The target is a LysR family transcriptional regulator from Alphaproteobacteria, possibly a single domain of it.

Target sequence: MKETAKFPDSIELRHLRYFIAAAEHGSFRKAGSSLGLSQSAISRCIADLEDRMGASLFHRHAWGVSQTFAGQRFLHRARRAIKTIDEGAHEVAAAGRSEQGRGQCPGWWCRRPRAEPSA

Starting nanobody, numbered sequentially along the chain: QVQLQESGGGLVQAGGSLRLSCTYSGQISSILLVGWFRQAPGKERETVATIGRVLGLAQYADAVKGRFTISRDNAKDTVYLEMNSLKPEDTAVYYCASRTVYSRGGRFDNWGQGTQVTVSS

Predicted starting complex, target first:
């Protein structure tokens, strides 16, 4: 029995970062400025996200943007997802420093199955 | 229902540095954006810098770019403004404010009491 297509696989990390930035700053222009991107890059990414989700996430106003009901609910989840990833990355960095007394392993590749035994 | 408390203001010589703190409490999970604003005597209040609550992305007024740094420490529920290379023109009352999911019209509608910064020549 094959499982059907999964919604989360169609959402990229870039979508979350741009979405959170726009929500937090209340403006696609300010979100773009804070990320070193154009307003149009933010707008296109948000439109793509909204299309993939089948719902509008922002109300557009002359002064900027605010979240729709769907947008507020997604913002809550998106903020938690980003925080979880950041926490995980921090734990990995801390674990690497705790193991540093062993060698010059560059980290991720030292564990790789392709560390060839044929040496 | 977000409360904000500023601290760290004072008198400093031109060229000097000062660090302001803004501690927030209450419904802090509702915070979207925290900002520092200032108002000099006889002038309109202006934005100095803003920072997003979760992503920590900052924006600065042109007059302070390169001299001021806004940062946040969510473990301490605090936002900082590090002010370097201060000029007499930076003399003002500095206010911390927040925008939340409940704010209307994109406004900052939760404000602290303000802290005086005076830069002497």
């Amino acid at each position: 029995m094959k499982e059907t297509a999964k919604f989360p696989d169609s959402i990229e990390l870039r979508h979350l970062r741009y979405f959170i930035a726009a929500a937090e700053h209340g403006s696609f222009r300010k979100a773009g400025s804070s990320l070193g991107l154009s307003q149009s890059a933010i707008s296109r990414c948000i439109a793509d996200l909204e299309d993939r989700m089948g719902a509008s996430l922002f109300h557009r106003h002359a002064w900027g943007v605010s979240q729709t009901f769907a947008g507020q609910r997604f913002l809550h989840r998106a903020r938690r997802a980003i925080k979880t990833i950041d926490e995980g990355a921090h734990e990995v960095a801390a674990a690497g420093r705790s193991e540093q007394g062993r060698g010059q392993c560059p980290g991720w590749w030292c564990r790789r199955p392709r560390a060839e035994p044929s040496a | 229902q977000v409360q904000l408390q500023e601290s760290g203001g004072g008198l400093v010589q031109a060229g000097g540095s000062l660090r302001l703190s803004c501690t927030y409490s209450g419904q802090i999970s509702s915070i979207l954006l925290v900002g520092w604003f200032r108002q000099a005597p006889g002038k309109e209040r202006e934005t100095v810098a803003t920072i997003g609550r979760v992503l920590g992305l900052a924006q600065y007024a042109d007059a302070v770019k390169g001299r001021f740094t806004i940062s946040r420490d969510n473990a301490k529920d605090t936002v900082y403004l590090e002010m370097n290379s201060l000029k007499p023109e930076d003399t003002a009352v500095y206010y911390c404010a927040s925008r939340t999911v409940y704010s209307r019209g994109g406004r900052f509608d939760n404000w602290g009491q303000g802290t005086q910064v005076t830069v002497s020549s």

All structures and binding outcomes described here are computational predictions, and none has been tested experimentally.

The variant A58T/G105N is predicted to be affinity-enhancing. In the binder's CDR3, Gly105 only grazes target Trp63, whereas Asn105 lies against it. Position 58 in CDR2 remains at the edge of target Ser34, and binder Ser29 loses a backbone hydrogen bond to target Arg79. The added packing may help, but the two mutations cannot be separated. Both enter the baseline.

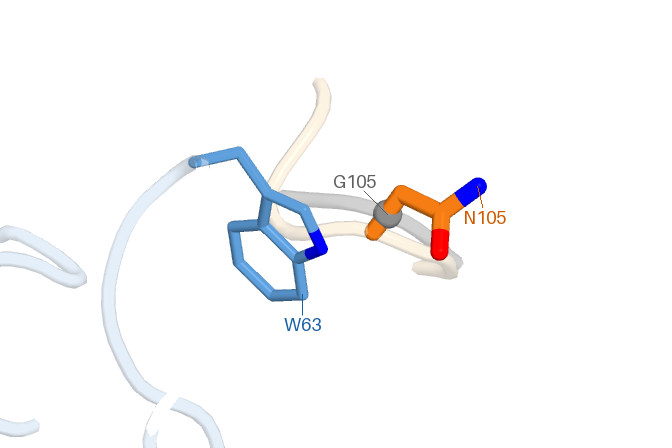
G105N beside target Trp63, with the old side chain in gray, the new one in orange and target residues in blue. These views use one predicted model apiece and draw its polar contacts as dashes; the text goes by what most predictions agree on, which may be fewer bonds.

After G52K/Q59Y, the binder is expected to show a large loss in affinity, and no reliable complex is modelled. In the baseline's CDR2, Gly52 sits just off target Glu24 and His25, while Gln59 rests on target Lys30 and hydrogen-bonds to its backbone. Lysine may not fit where glycine did, and tyrosine may not reproduce the amide's bond.

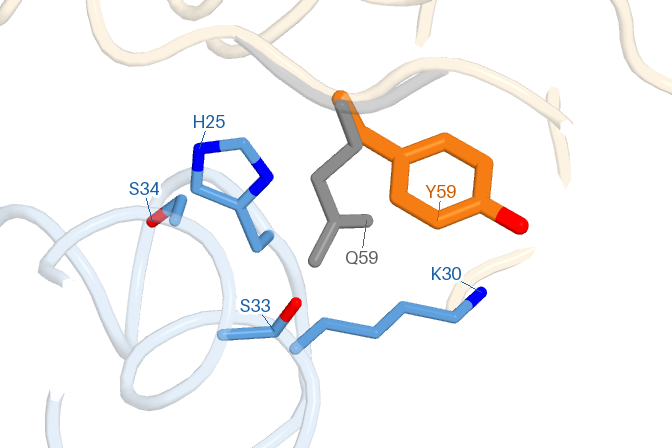
Q59Y laid onto the earlier pose, near target His25, Lys30, Ser33 and Ser34.

The predicted effect of I31L/L57D/G106M on binding is strongly unfavorable, with no dependable pose. Before mutation, Ile31 in CDR1 bonds through its backbone to target Arg79, Leu57 in CDR2 covers target Ser34 and Leu35, and Gly106 in CDR3 skirts target Trp63. Placing a charged aspartate against a leucine is a plausible cost, though it is not isolated.

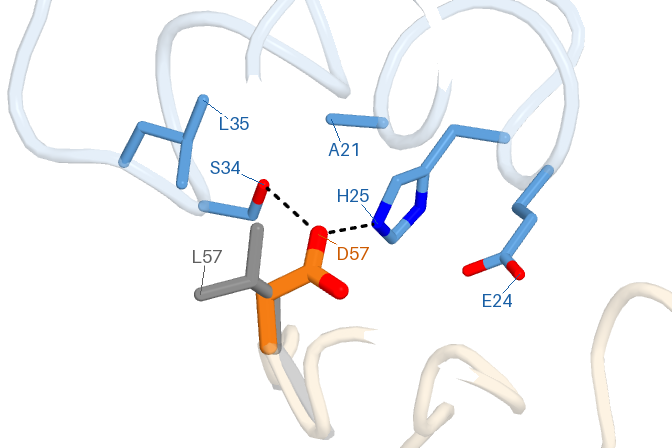
L57D with target Ala21, Glu24, His25, Ser34 and Leu35.

I31K/L33W yields a binder predicted to grip the target far less firmly than the baseline, and its placement is uncertain. Lysine introduces a positive charge where Ile31 bonds to the positive target Arg79. Tryptophan adds considerable bulk where Leu33, also in CDR1, meets target His25. Either repulsion or crowding could be responsible.

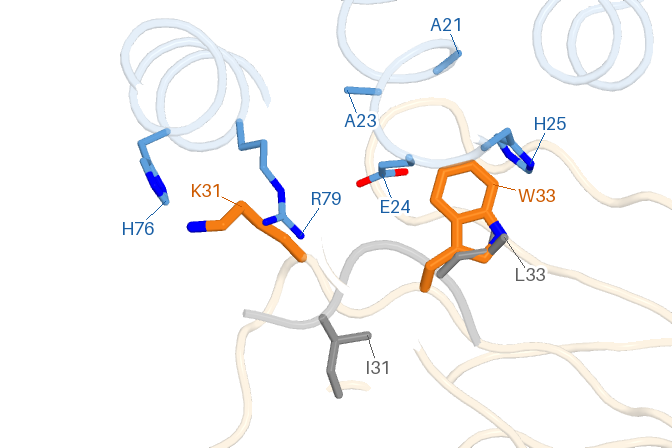
L33W/I31K laid onto the earlier pose, with target Glu24, His25 and Arg79 among the surrounding residues.

L33R/R53I weakens predicted binding. Arg33 keeps the leucine's packing against target His25 and adds a hydrogen bond to it, while position 53 in CDR2 stays marginal to target Glu24 and Arg79. Elsewhere, binder Ser29 recovers its bond to Arg79 and Val54 reaches target Ile82, but Gln59 lets go of target Lys30. These mixed changes offer no clear explanation.

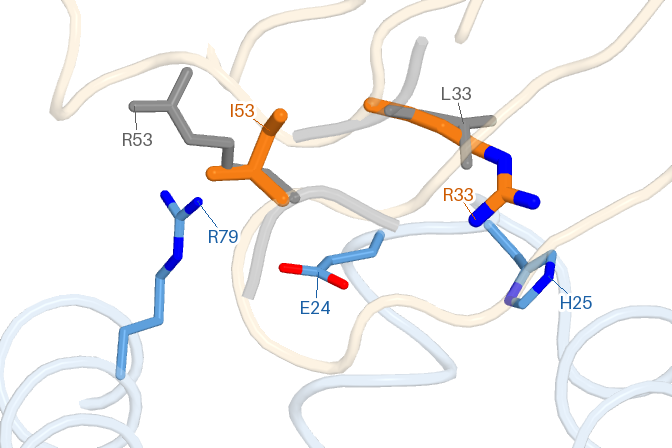
L33R/R53I with target Glu24, His25 and Arg79.

G52V/L55W is predicted to be strongly affinity-reducing, and the binder finds no convincing position. Leu55 in CDR2 had nestled against target Arg17, Ile20 and Ala21. Tryptophan may be too large for this helical patch, or the branched valine may crowd the spot that Gly52 occupies beside target Glu24 and His25.

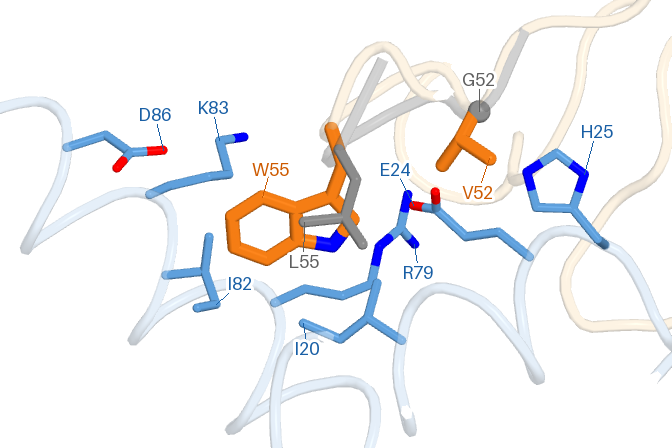
L55W/G52V laid onto the earlier pose, near target Ile20, Glu24, His25, Arg79, Ile82, Lys83 and Asp86.

With L55T/V101F, the binder is expected to lose affinity relative to the baseline. Thr55 gives up the leucine's contact with target Arg17, retains Ile20 and Ala21, reaches Trp109, and both touches and hydrogen-bonds to Glu24. In CDR3, Phe101 makes as little contact with target Gln72 as valine did, and binder Arg53 now lies near the like-charged target Arg79. The new bonds may not compensate for a smaller, more polar side chain on a largely hydrophobic patch.

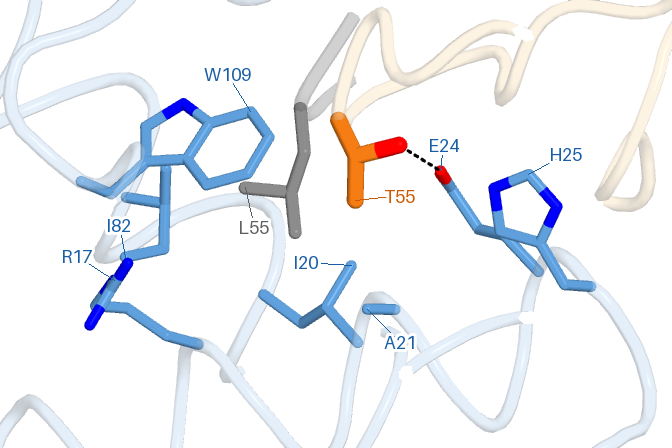
L55T with target Arg17, Ile20, Ala21, Glu24, Trp109 and their neighbors.

The computed effect of L32F/G52R/V54P is highly unfavorable, leaving no trustworthy pose. In the baseline, Leu32 in CDR1 leans on target Glu24, and Val54 in CDR2 bonds to Glu24 through its backbone while contacting target Arg79 and Lys83. Proline has no backbone NH to donate, and both other mutations add bulk near Glu24. This loss also resembles those of the earlier variants that replace Gly52.

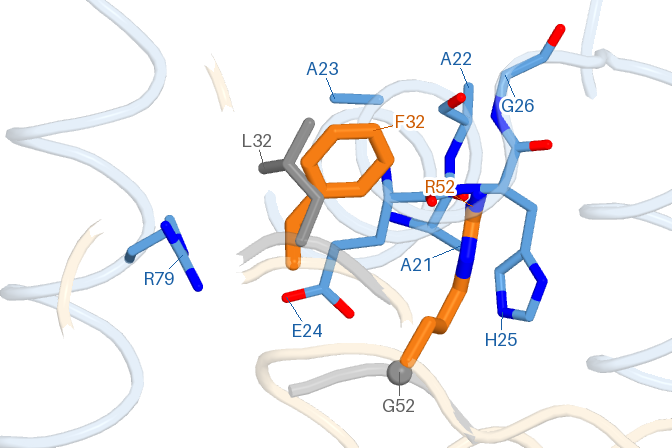
L32F/G52R laid onto the earlier pose, beside target Ala21 through Gly26 and Arg79.

R53M/T58A gives a binder predicted to hold the target less firmly. Position 53 remains peripheral to target Glu24 and Arg79, position 58 remains peripheral to target Ser34, and binder Ser29 regains its bond to Arg79. The contacts do not account for the decline.

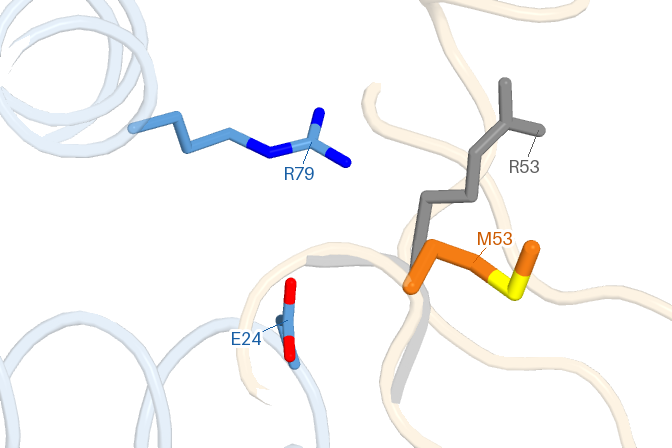
R53M beside target Glu24 and Arg79.

L33R/R53A/G106N weakens modelled binding. Unlike glycine, Asn106 packs against target Gly26 and Trp63 and hydrogen-bonds to the backbones of Gly26 and Val65. However, position 33 loses its close contact with target His25, and Ala53 remains peripheral. Binder Leu32 draws away from target Glu24, Gln59 trades its bond to target Lys30 for packing on His25, and Ser29 bonds to target Arg79. The gains in CDR3 may be outweighed by loosening around Glu24.

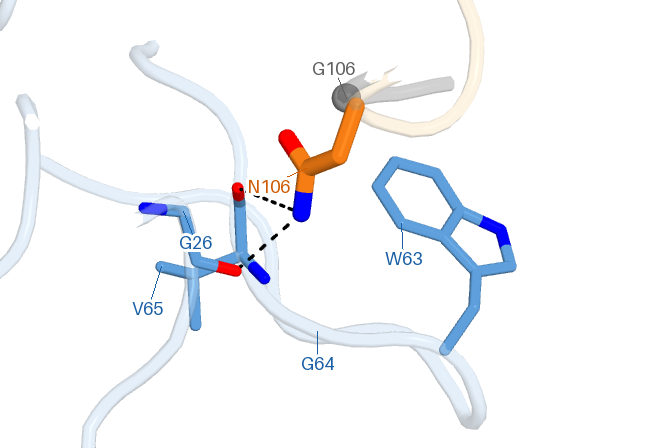
G106N with target Gly26, Trp63, Gly64 and Val65.

L32S/T58S is classed as strongly affinity-reducing in the prediction, which produces no reliable complex. Since Thr58 only brushes target Ser34, the likelier cause is position 32, where serine may be too short to replace the leucine's packing against target Glu24.

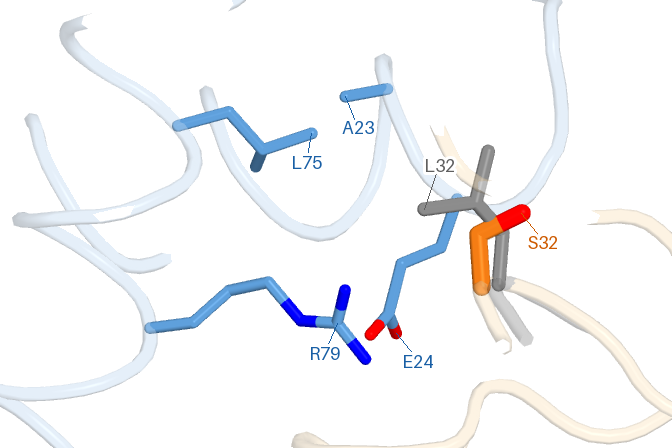
L32S with target Ala23, Glu24, Leu75 and Arg79.

After V54T/N105T, the binder is predicted to gain affinity. Thr54 preserves the backbone bond to target Glu24 and the packing on Arg79, exchanges Lys83 for Ile20 and Ile82, and adds hydrogen bonds to Glu24 and Arg79. Threonine has nearly the shape of valine, but its hydroxyl can engage these charged neighbors. This is the likelier source of the gain, since Thr105 retreats from target Trp63 and binder Arg53 approaches the like charge of Arg79. Both mutations are carried forward.

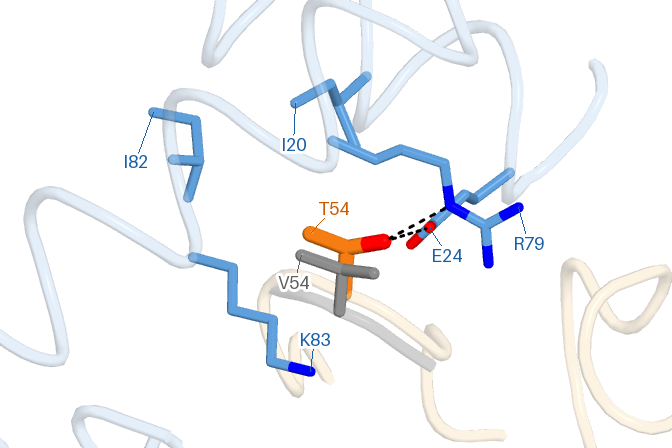
V54T among target Ile20, Glu24, Arg79, Ile82 and Lys83.

The predicted effect of T58F/R99H is unfavorable. Arg99 in CDR3 hydrogen-bonds to the backbones of target Ala23 and Glu24, whereas the shorter histidine only just reaches Glu24. Phe58 makes no more of target Ser34 than threonine did. The lost bonds probably explain the result, even though binder Arg53 is no longer close to target Arg79.

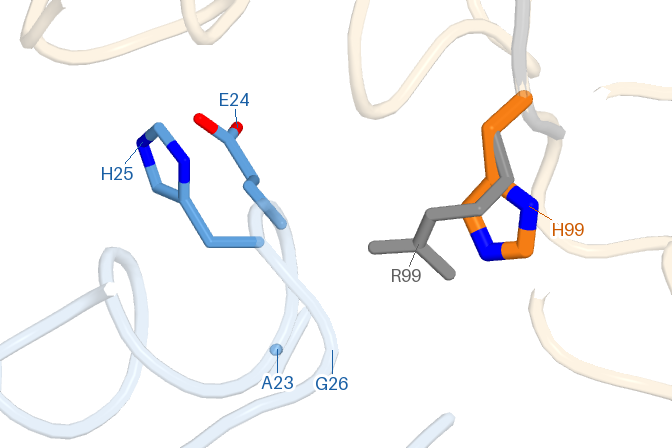
R99H with target Ala23, Glu24, His25 and Gly26.

R53N/G56Y yields a binder expected to grip less firmly than the baseline. Asn53 keeps the backbone bond to target Glu24 and removes the positive charge near target Arg79, while binder Gln59 gains contact with target Ser34. Neither glycine nor tyrosine at position 56 touches the target consistently. The contacts leave the loss unexplained, although CDR2 may depend on the flexibility of Gly56.

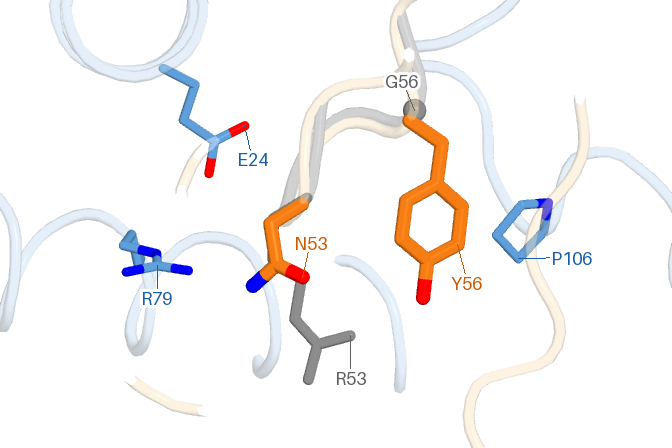
R53N/G56Y with target Glu24, Arg79 and Pro106.

L32N/T58V has essentially no effect on predicted binding. Asn32 still lies against target Glu24 and adds hydrogen bonds to Arg79 and the Ala23 backbone, while Val58 stays at the margin of target Ser34. Binder Arg99 shifts a bond from target Ala23 to His25, Leu55 loses target Ala21, and Arg53 no longer crowds Arg79. Gains and losses appear to cancel, and the baseline is unchanged.

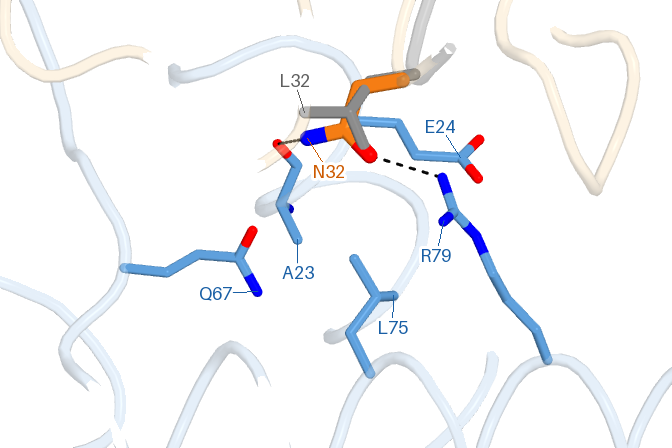
L32N with target Ala23, Glu24, Gln67, Leu75 and Arg79.

R53Q/R99K is computed to be affinity-neutral and is not adopted. Gln53 retains the backbone bond to target Glu24 without placing a charge near target Arg79, and binder Leu32 gains contact with Arg79. Lys99 loses the bond to target Ala23 but still reaches the Glu24 backbone, suggesting that another long, basic side chain can serve here.

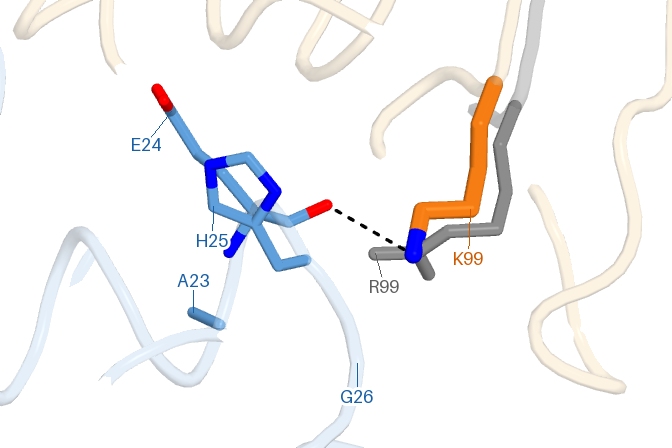
R99K with target Ala23, Glu24, His25 and Gly26.

With T54K/G106M, the binder shows a large predicted loss in affinity and adopts a different pose. Instead of threonine's network around target Glu24 and Arg79, Lys54 forms a salt bridge with target Glu50, bonds through its backbone to Asp51 and sits near the positive Arg60. Met106 leaves target Trp63 for Met53. A long, positive side chain may be incompatible with the original site beside Arg79.

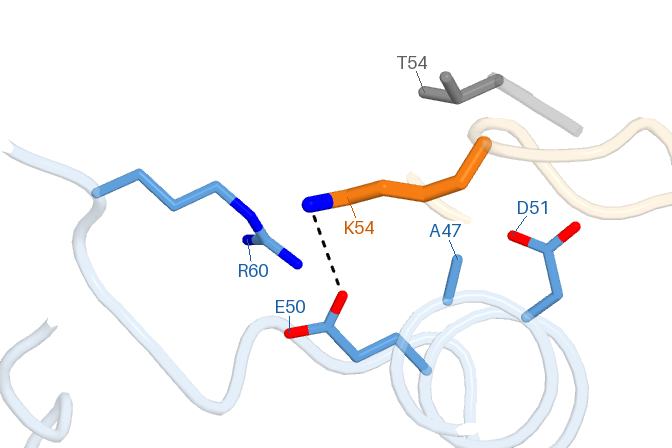
T54K with the old binder laid onto the new pose, near target Ala47, Glu50, Asp51 and Arg60.

The predicted effect of L33R/L55F/L57F is favorable. Phe55 keeps target Arg17 and Ile20 and exchanges Ala21 for Trp109, while Phe57 covers target Ser34 and Leu35 as leucine did. Arg33 loses the leucine's close packing on target Glu24 and His25. Elsewhere, binder Leu32 gains target Ala23, Arg99 bonds to the His25 backbone and Val101 settles against target Gln72, although Gln59 loses its bond to target Lys30. The aromatic rings plausibly fill their patches better, but no mutation is isolated. All three join the baseline.

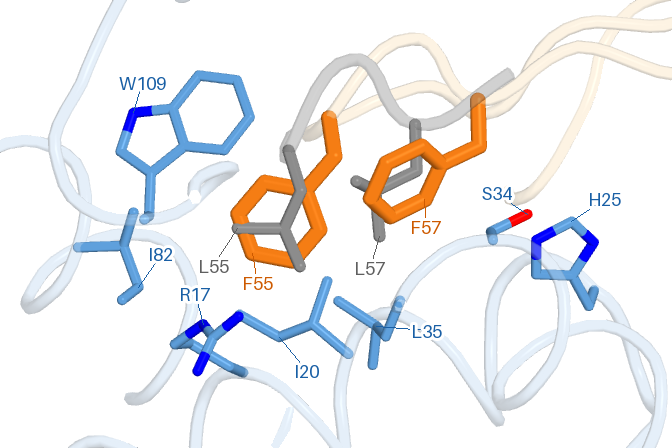
L55F/L57F with target Arg17, Ile20, His25, Ser34, Leu35, Ile82 and Trp109.

V101H/T105I produces a binder predicted to grip far less firmly. His101 keeps valine's packing against target Gln72 and adds a hydrogen bond to it, while Ile105, like threonine, scarcely meets target Trp63. These contacts do not explain so large a decline.

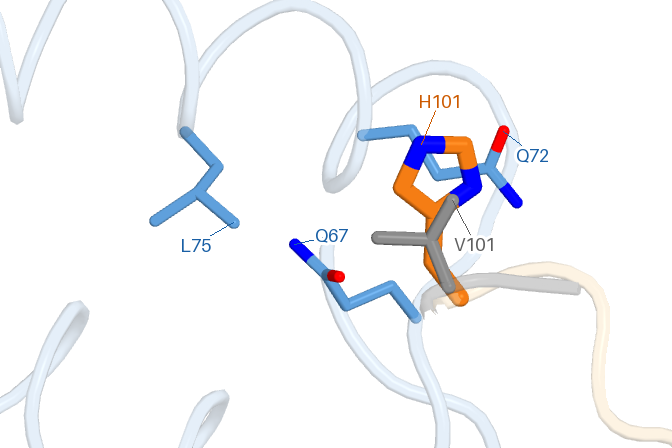
V101H with target Gln67, Gln72 and Leu75.

The best design overall therefore carries L33R/V54T/L55F/L57F/A58T/G105T. It has a confidently modelled interface and is predicted to bind far better than the starting nanobody.

Final sequence: QVQLQESGGGLVQAGGSLRLSCTYSGQISSILRVGWFRQAPGKERETVATIGRTFGFTQYADAVKGRFTISRDNAKDTVYLEMNSLKPEDTAVYYCASRTVYSRTGRFDNWGQGTQVTVSS

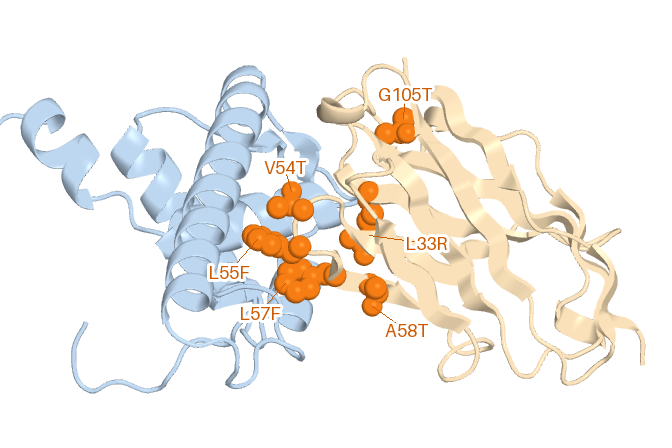
The final complex, with the target in pale blue, the binder in pale orange and the side chains that differ from the start as orange spheres.

The predictions favor a binder organized around target Glu24 and Arg79. The backbones of binder residues 53 and 54 bond to Glu24, those of Ser29 and Ile31 bond to Arg79, and a small hydroxyl-bearing threonine at position 54 links the two. Hydrophobic side chains, phenylalanine in the best design, suit position 55 against target Arg17, Ile20 and Trp109 and position 57 against target Ser34 and Leu35. Position 32 appears to need the size of leucine or asparagine to cover Glu24, and position 99 a long, basic side chain that reaches the neighboring target backbone. Val101 adds a small nonpolar contact with target Gln72.

The predictions disfavor replacing Gly52, placing proline or lysine at position 54, tryptophan or threonine at 55, aspartate at 57, serine at 32 or histidine at 99. Most variants that replace Arg53 also fare worse, with the glutamine variant the exception. Each of these cautions is an inference from mutations made in combination, and an added hydrogen bond does not by itself imply better predicted binding.